# Mutating a minibinder against an alphaproteobacterial lipocalin-like protein

The target is a lipocalin-like domain-containing protein from Alphaproteobacteria.

Target sequence: MMRVFAAALAVFVLAGAAQAKEIVVQVDAKAGPWLVKANKEMKYGIGDNAPPVIVSGLGPGMLGSLEIYADGTTVAGGAAVDGTGVPDTAVDDQKGPKGKFYPSFYTPKILYPANAHALIGAFVDADGVLVSRPFVIGTGVRVPIPETAVALALGFNDVSFAGNSGSLTVTLVTPED

Starting binder sequence: SDREIRAIQREFRPLLRDADENDPASFSAIEARAEERLRAVVEAEARRTGEDPEAVNQYVGLSVDFAIFEATEGR

Here is the predicted structure of the unmutated complex.
Amino acid sequence: MMRVFAAALAVFVLAGAAQAKEIVVQVDAKAGPWLVKANKEMKYGIGDNAPPVIVSGLGPGMLGSLEIYADGTTVAGGAAVDGTGVPDTAVDDQKGPKGKFYPSFYTPKILYPANAHALIGAFVDADGVLVSRPFVIGTGVRVPIPETAVALALGFNDVSFAGNSGSLTVTLVTPED
Amino acid sequence: SDREIRAIQREFRPLLRDADENDPASFSAIEARAEERLRAVVEAEARRTGEDPEAVNQYVGLSVDFAIFEATEGR
């Protein structure tokens, strides 16, 4: 009697966590790549962006790589483009003496060579604070997960966001353990 | 392996943190050493798994950049 009841409860508890291999989200073309308010040294754009799309569940200390794929197209003032952004608009990131990067108040500052409107990823902690250098996803990337990361922020390399339209389908493949 | 990559990053973190801000060449030398160590591990893994050389280059670059960020901007 009591063992059957306890077994039923255990089954429900165990079934709650078994199958997280892929995470699929939609990333609106208006999404900024990280929360400026949490990262005041990393300002971008003119402030008309939607919040970043945040994908949780990475957990501190997760060991391994995150695979990220982006499908579809979006519009940022021209023809529809995929996650690689507007062709031939790549700008370089600039490193300081210790490899630091410095945000700017003028037109988009890309931390890596990236086209305008390229899809950007950034690992963050529970408060949305950057724990890694932001990186270009384009249409796909495999990236090491930083020890302190708990989430991935997703958005676009843009200055003005309000006129953008569409969304990308972004798939994350987490480490098995 | 991922454990090896993480161990190398932890080894270089204090070196990058403590590098002389008035000597950019010294910082770049530490960065180059970290890259060399990380590349060796990642390329060995890529030979076992058959990964594309361009993906290997990107992953090594990200691993180095993340170590630098953790050392200089980390919380």

All structures and binding effects described here are computed, and none has been measured.

## Design 1: A19→E, S63→F and F66→W

Together, A19→E, S63→F and F66→W are predicted to diminish binding greatly. In the starting binder, F66 on helix 3 lies against target F123, S132, F135, V143, P144 and P146, a largely hydrophobic patch. Binder S63 only grazes target P144, and A19 on helix 1 grazes target K98.

The variant cannot be placed reliably on the target. Two enlarged side chains on one helix face may crowd the patch, but the effects of the three mutations cannot be separated. The starting binder remains the parent sequence.

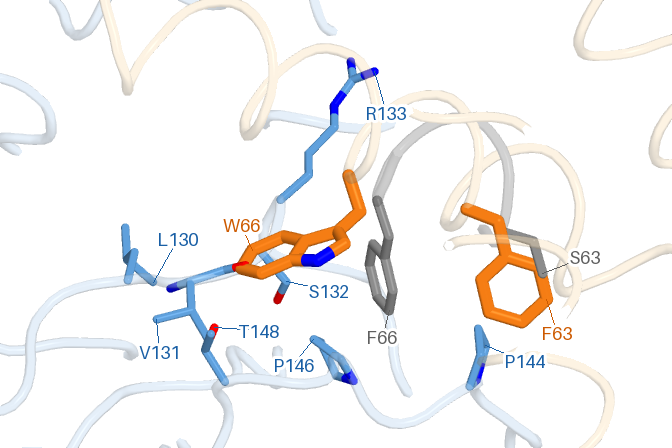
F66→W and S63→F laid onto the earlier pose near target V131, S132, P144 and P146, with old side chains gray, new ones orange and target residues blue. These views use one predicted model apiece and draw its polar contacts as dashes; only those that persist from model to model count as bonds in the text.

## Design 2: Q58→L

The helix 3 mutation Q58→L is expected to help. The glutamine hardly reaches target V141, whereas the leucine rests against both V141 and Y112, and the binder shifts its position. A nonpolar side chain probably suits this valine and aromatic ring better than a polar amide does. L58 joins the parent sequence.

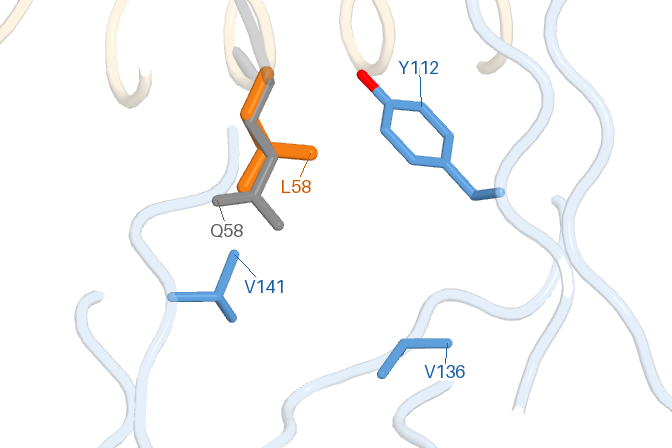
Q58→L beside target Y112, V136 and V141.

## Design 3: L62→I

With L62→I, one turn further along helix 3, the design is inferior by the score. Isoleucine keeps leucine's contacts with target V143 and P144 and adds L111. Binder D65 also reaches L111, and binder E73 gains a salt bridge to target K109.

These gains do not explain the result. One possibility is that isoleucine, which branches next to the backbone, sits less comfortably in a helix. L62 stays.

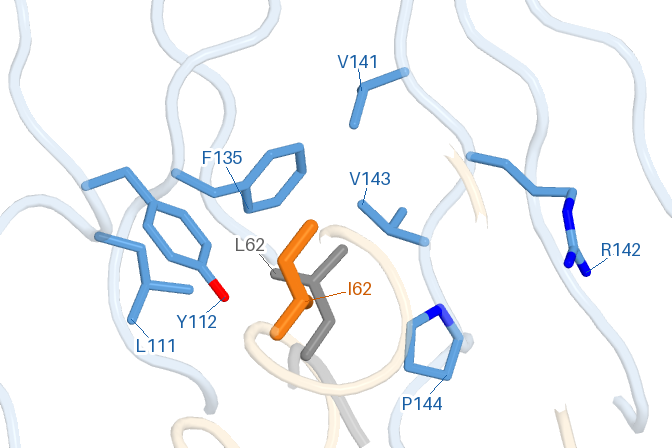
L62→I with target L111, V143 and P144.

## Design 4: S63→N

S63→N is predicted to be strongly deleterious. The serine on helix 3 only brushes target P144, and with asparagine there is no dependable model of the complex. Space for a larger polar group may be limited here, although such a light original contact does little to explain so large an effect. The serine is retained.

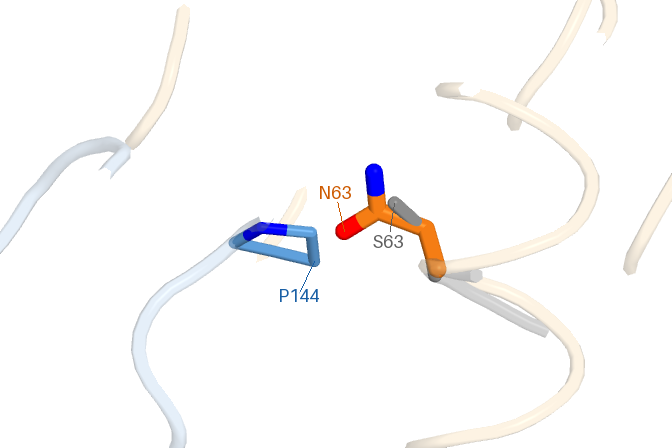
S63→N next to target P144.

## Design 5: F66→L

The design carrying F66→L is expected to be a much weaker binder. In the parent sequence, the ring spans target F123, S132, F135, P144 and P146, but leucine reaches only the prolines. The binder also moves, and its R6 loses a hydrogen bond to the backbone of target M62.

Hydrophobicity alone seems insufficient: the site appears to need a ring's reach and flat surface to engage the target's phenylalanines. F66 is kept.

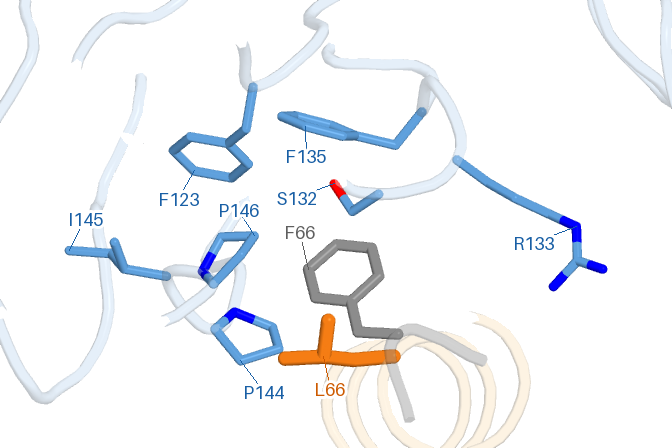
F66→L among target F123, S132, F135, P144 and P146.

## Design 6: V56→A

V56→A is predicted to boost binding greatly. Neither residue at this helix 3 position makes a lasting contact with the target. Elsewhere, binder F66 gains a contact with target V143, while binder Y59 loses its hydrogen bond to target S65.

That exchange does not readily account for the gain. Alanine favors helices more than valine does, so it may steady helix 3 or let it settle differently within the binder. A56 is carried forward alongside L58.

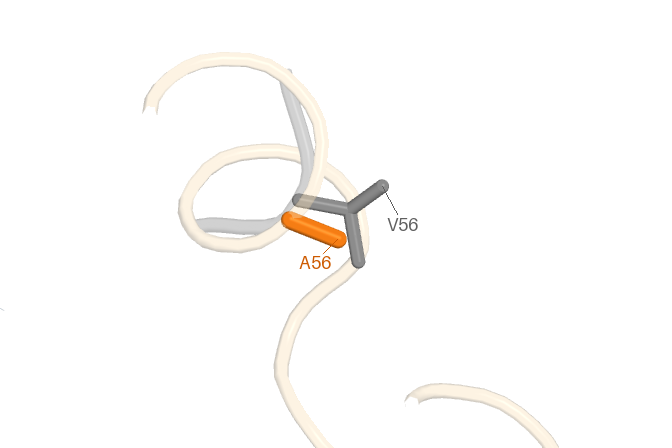
V56→A, with no target residue near enough to be drawn.

## Design 7: Y59→D, D65→E and F69→M

Combining Y59→D, D65→E and F69→M on helix 3 is expected to hurt badly. In the parent sequence, Y59 covers target S65 and the strand residues R142, V143 and P144. Binder D65 touches target L111 and forms a salt bridge with R133, while F69 lies along the target's L130 to R133.

No trustworthy binding arrangement emerges for the variant. Losing aromatic surface at both ends of this stretch is a plausible cause, though the longer acid could also contribute. None of the mutations is kept.

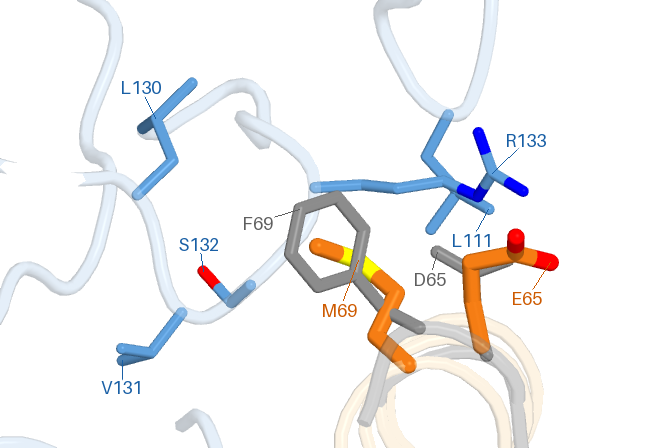
F69→M and D65→E overlaid on the earlier pose, with target L111 and L130 to R133.

## Design 8: A34→L, R47→E and L62→F

The combination of A34→L, R47→E and L62→F is superior by the score. Positions 34 and 47, on helix 2, have no persistent contact with the target before or after. At position 62, phenylalanine keeps target V143 and P144 and extends to Y112, F135 and V141, although binder F66 gives up V143.

Broader coverage of this hydrophobic surface is an attractive explanation, but the helix 2 mutations could act through the binder's fold, so F62 cannot take sole credit. All three enter the parent sequence.

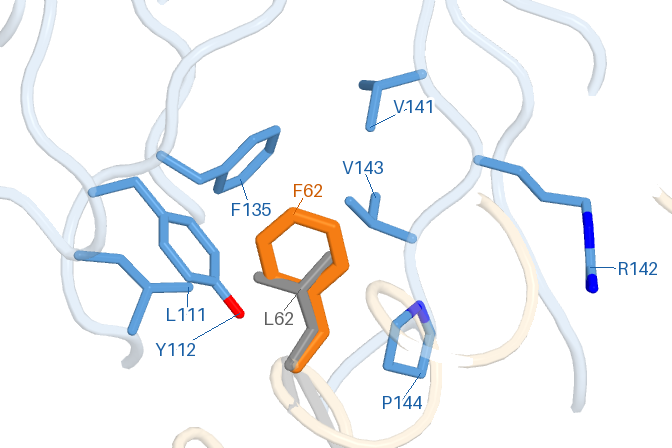
L62→F with target Y112, F135, V141, V143 and P144.

## Design 9: R13→L, Y59→F and F66→S

Making R13→L, Y59→F and F66→S at once is predicted to diminish binding. On helix 1, L13 cannot form the arginine's salt bridge to target E147. F59 retains the tyrosine's contacts, but S66 abandons the hydrophobic patch and merely skims target P146. Binder R6 also loses its hydrogen bond to target M62.

Design 5 makes the missing ring at position 66 a likely contributor, without isolating its role here. The parent sequence is unchanged.

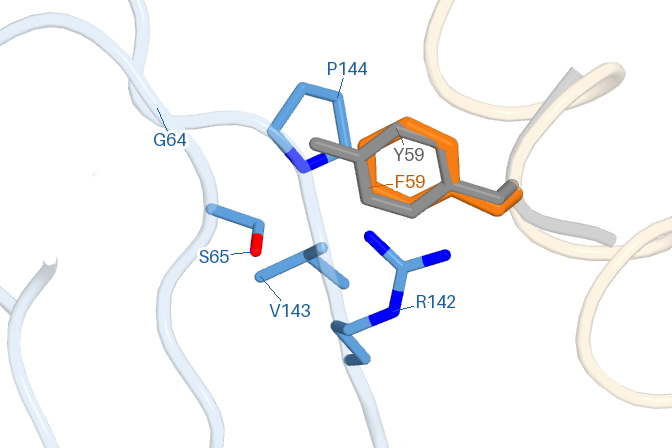
Y59→F against target S65, R142, V143 and P144.

## Design 10: S63→N

In the current parent sequence, S63→N is expected to hurt, though less severely than in design 4. This time the complex can be modelled, and asparagine sits against target P144 more fully than serine does. Meanwhile, binder R13 loses its salt bridge to target E147.

Both results fit the idea that extra bulk here disturbs how the binder sits, even when local contact increases. S63 stays.

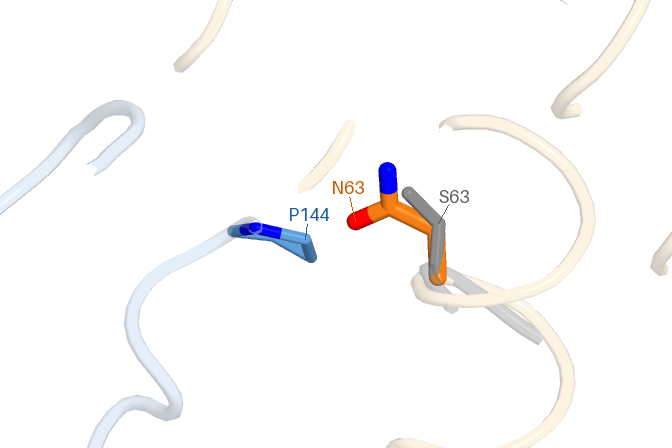
S63→N facing target P144.

## Design 11: R6→N

The helix 1 mutation R6→N gives a design that is far inferior by the score. Arginine hydrogen-bonds to the backbone of target M62 and I145 and leans on L63 and E147. Asparagine retains only the L63 contact. Binder D2 also loses touch with L63, while Y59 regains its hydrogen bond to target S65.

Arginine's length and multiple donors probably let it bridge two target loops that asparagine cannot span. R6 is retained.

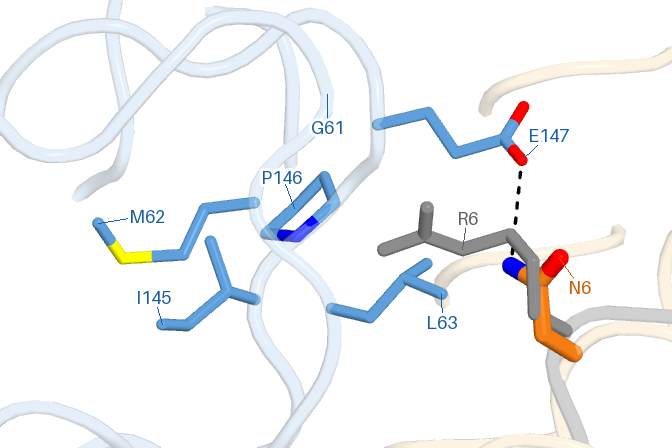
R6→N near target M62, L63, I145 and E147.

## Design 12: F62→M

F62→M is predicted to be roughly neutral. Methionine holds target V143 and P144 and picks up L111, but lets go of Y112, F135 and V141. Binder F66 recovers target V143, and binder R3 loses target L63.

A long, flexible hydrophobic side chain apparently serves about as well as the ring, which cautions against attributing design 8 simply to added contacts. The parent sequence keeps F62.

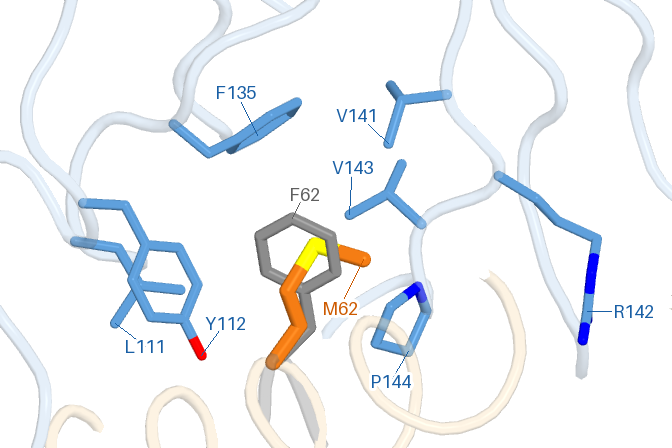
F62→M amid target L111, Y112, F135, V143 and P144.

## Design 13: D2→W, R6→Y and E70→W

With D2→W, R6→Y and E70→W, the design is expected to be a far weaker binder. In the parent sequence, D2 on helix 1 touches target L63 and G64, R6 bridges the backbones of target M62 and I145, and E70 on helix 3 hydrogen-bonds to the backbone of target E147.

The variant's placement is too uncertain for its contacts to be read. Bulky aromatics probably cannot reproduce those backbone bonds, and design 11 suggests that losing R6 might be enough. All three mutations are dropped.

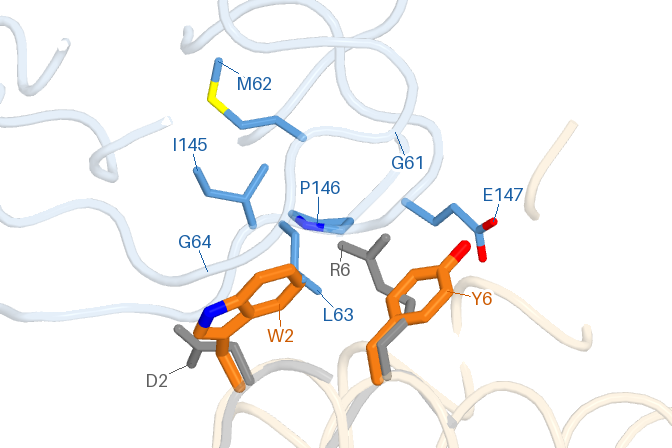
R6→Y and D2→W superposed on the earlier pose, near target G61 to G64 and I145 to E147.

## Design 14: R3→E, R10→E and Y59→T

R3→E, R10→E and Y59→T are jointly predicted to be highly deleterious. On helix 1 of the parent sequence, R3 rests on target L63 and R10 pairs with target E147. On helix 3, Y59 covers target S65 and R142 to P144.

The variant yields no convincing complex. Glutamate at position 10 would probably repel E147, and threonine offers much less surface than tyrosine, but each mutation's share is unknown. The parent sequence stands.

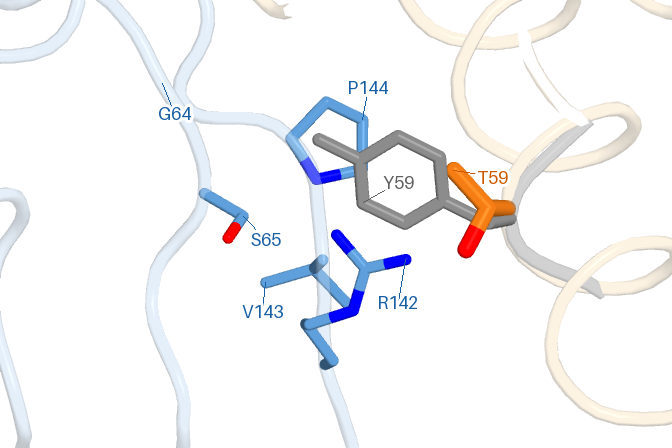
Y59→T placed on the earlier pose, beside target S65 and R142 to P144.

## Design 15: E70→L

On its own, E70→L is predicted to diminish binding sharply. The glutamate hydrogen-bonds to the backbone of target E147, which a leucine side chain cannot do, and the variant finds no well-defined position on the target. This polar contact may anchor the end of helix 3. E70 is kept.

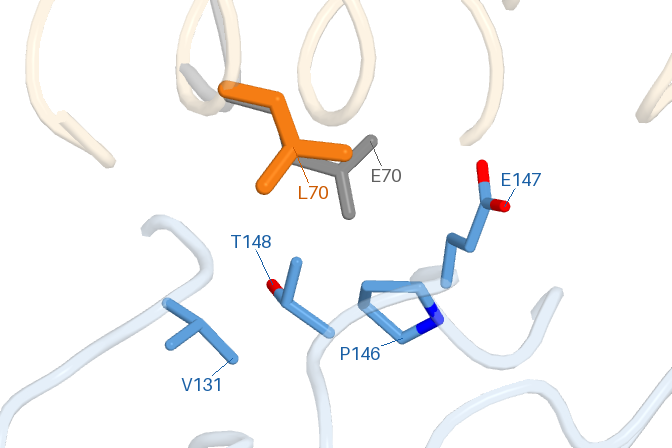
E70→L laid onto the earlier pose, with target V131, P146, E147 and T148.

## Design 16: D65→Y

D65→Y is expected to hurt greatly. The aspartate on helix 3 lies against target R133 and forms a salt bridge with it, while the tyrosine variant cannot be positioned with confidence. Lost charge pairing, added bulk or both may be responsible. Design 7 kept the charge with glutamate, but its other mutations prevent a clean comparison. D65 remains.

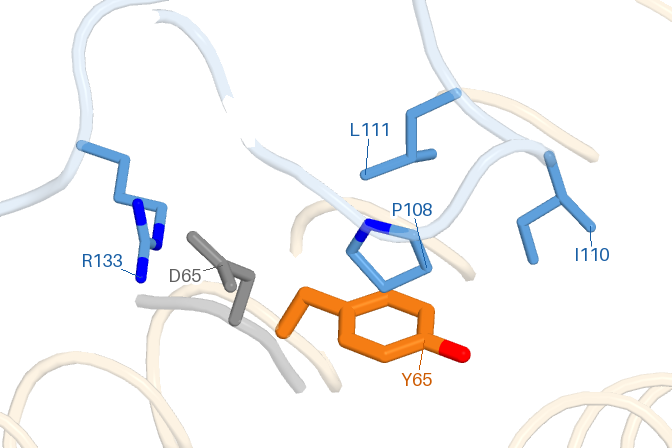
D65→Y near target P108, I110, L111 and R133.

## The final design and what this target favors

The best sequence is that of design 8, carrying A34→L, R47→E, V56→A, Q58→L and L62→F. It is far superior to the starting binder by the score, and its interface is predicted with confidence.

Final binder sequence: SDREIRAIQREFRPLLRDADENDPASFSAIEARLEERLRAVVEAEAERTGEDPEAANLYVGFSVDFAIFEATEGR

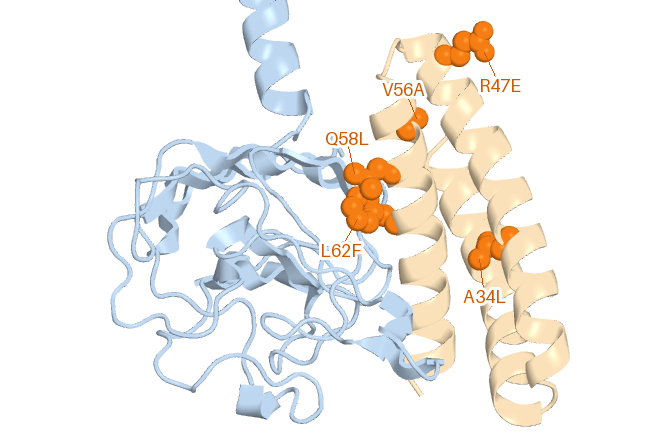
The final complex, with the target pale blue, the binder pale orange and side chains that differ from the start as orange spheres.

The predictions favor a hydrophobic face on helix 3, laid over the target's V141 to P144 strand and its aromatic neighbors. Phenylalanine is preferred at binder position 66, leucine at 58, and phenylalanine or methionine at 62. Binder Y59 and F69 extend this face, although neither is mutated alone. Small residues are favored nearby, with serine at 63 and alanine at 56, the latter apparently acting indirectly.

Around that face, the predictions favor specific polar partners: binder R6 for the backbone of target M62 and I145, E70 for the backbone of target E147, and D65 for target R133. The modelled interface also pairs binder R10 and R13 with target E147, and binder E51 with target R142, though their individual importance is untested.

The predictions argue against shrinking F66, enlarging S63, putting isoleucine at 62, shortening R6, or exchanging D65 or E70 for aromatic or nonpolar residues. More tentatively, they disfavor acidic residues on helix 1 facing target E147.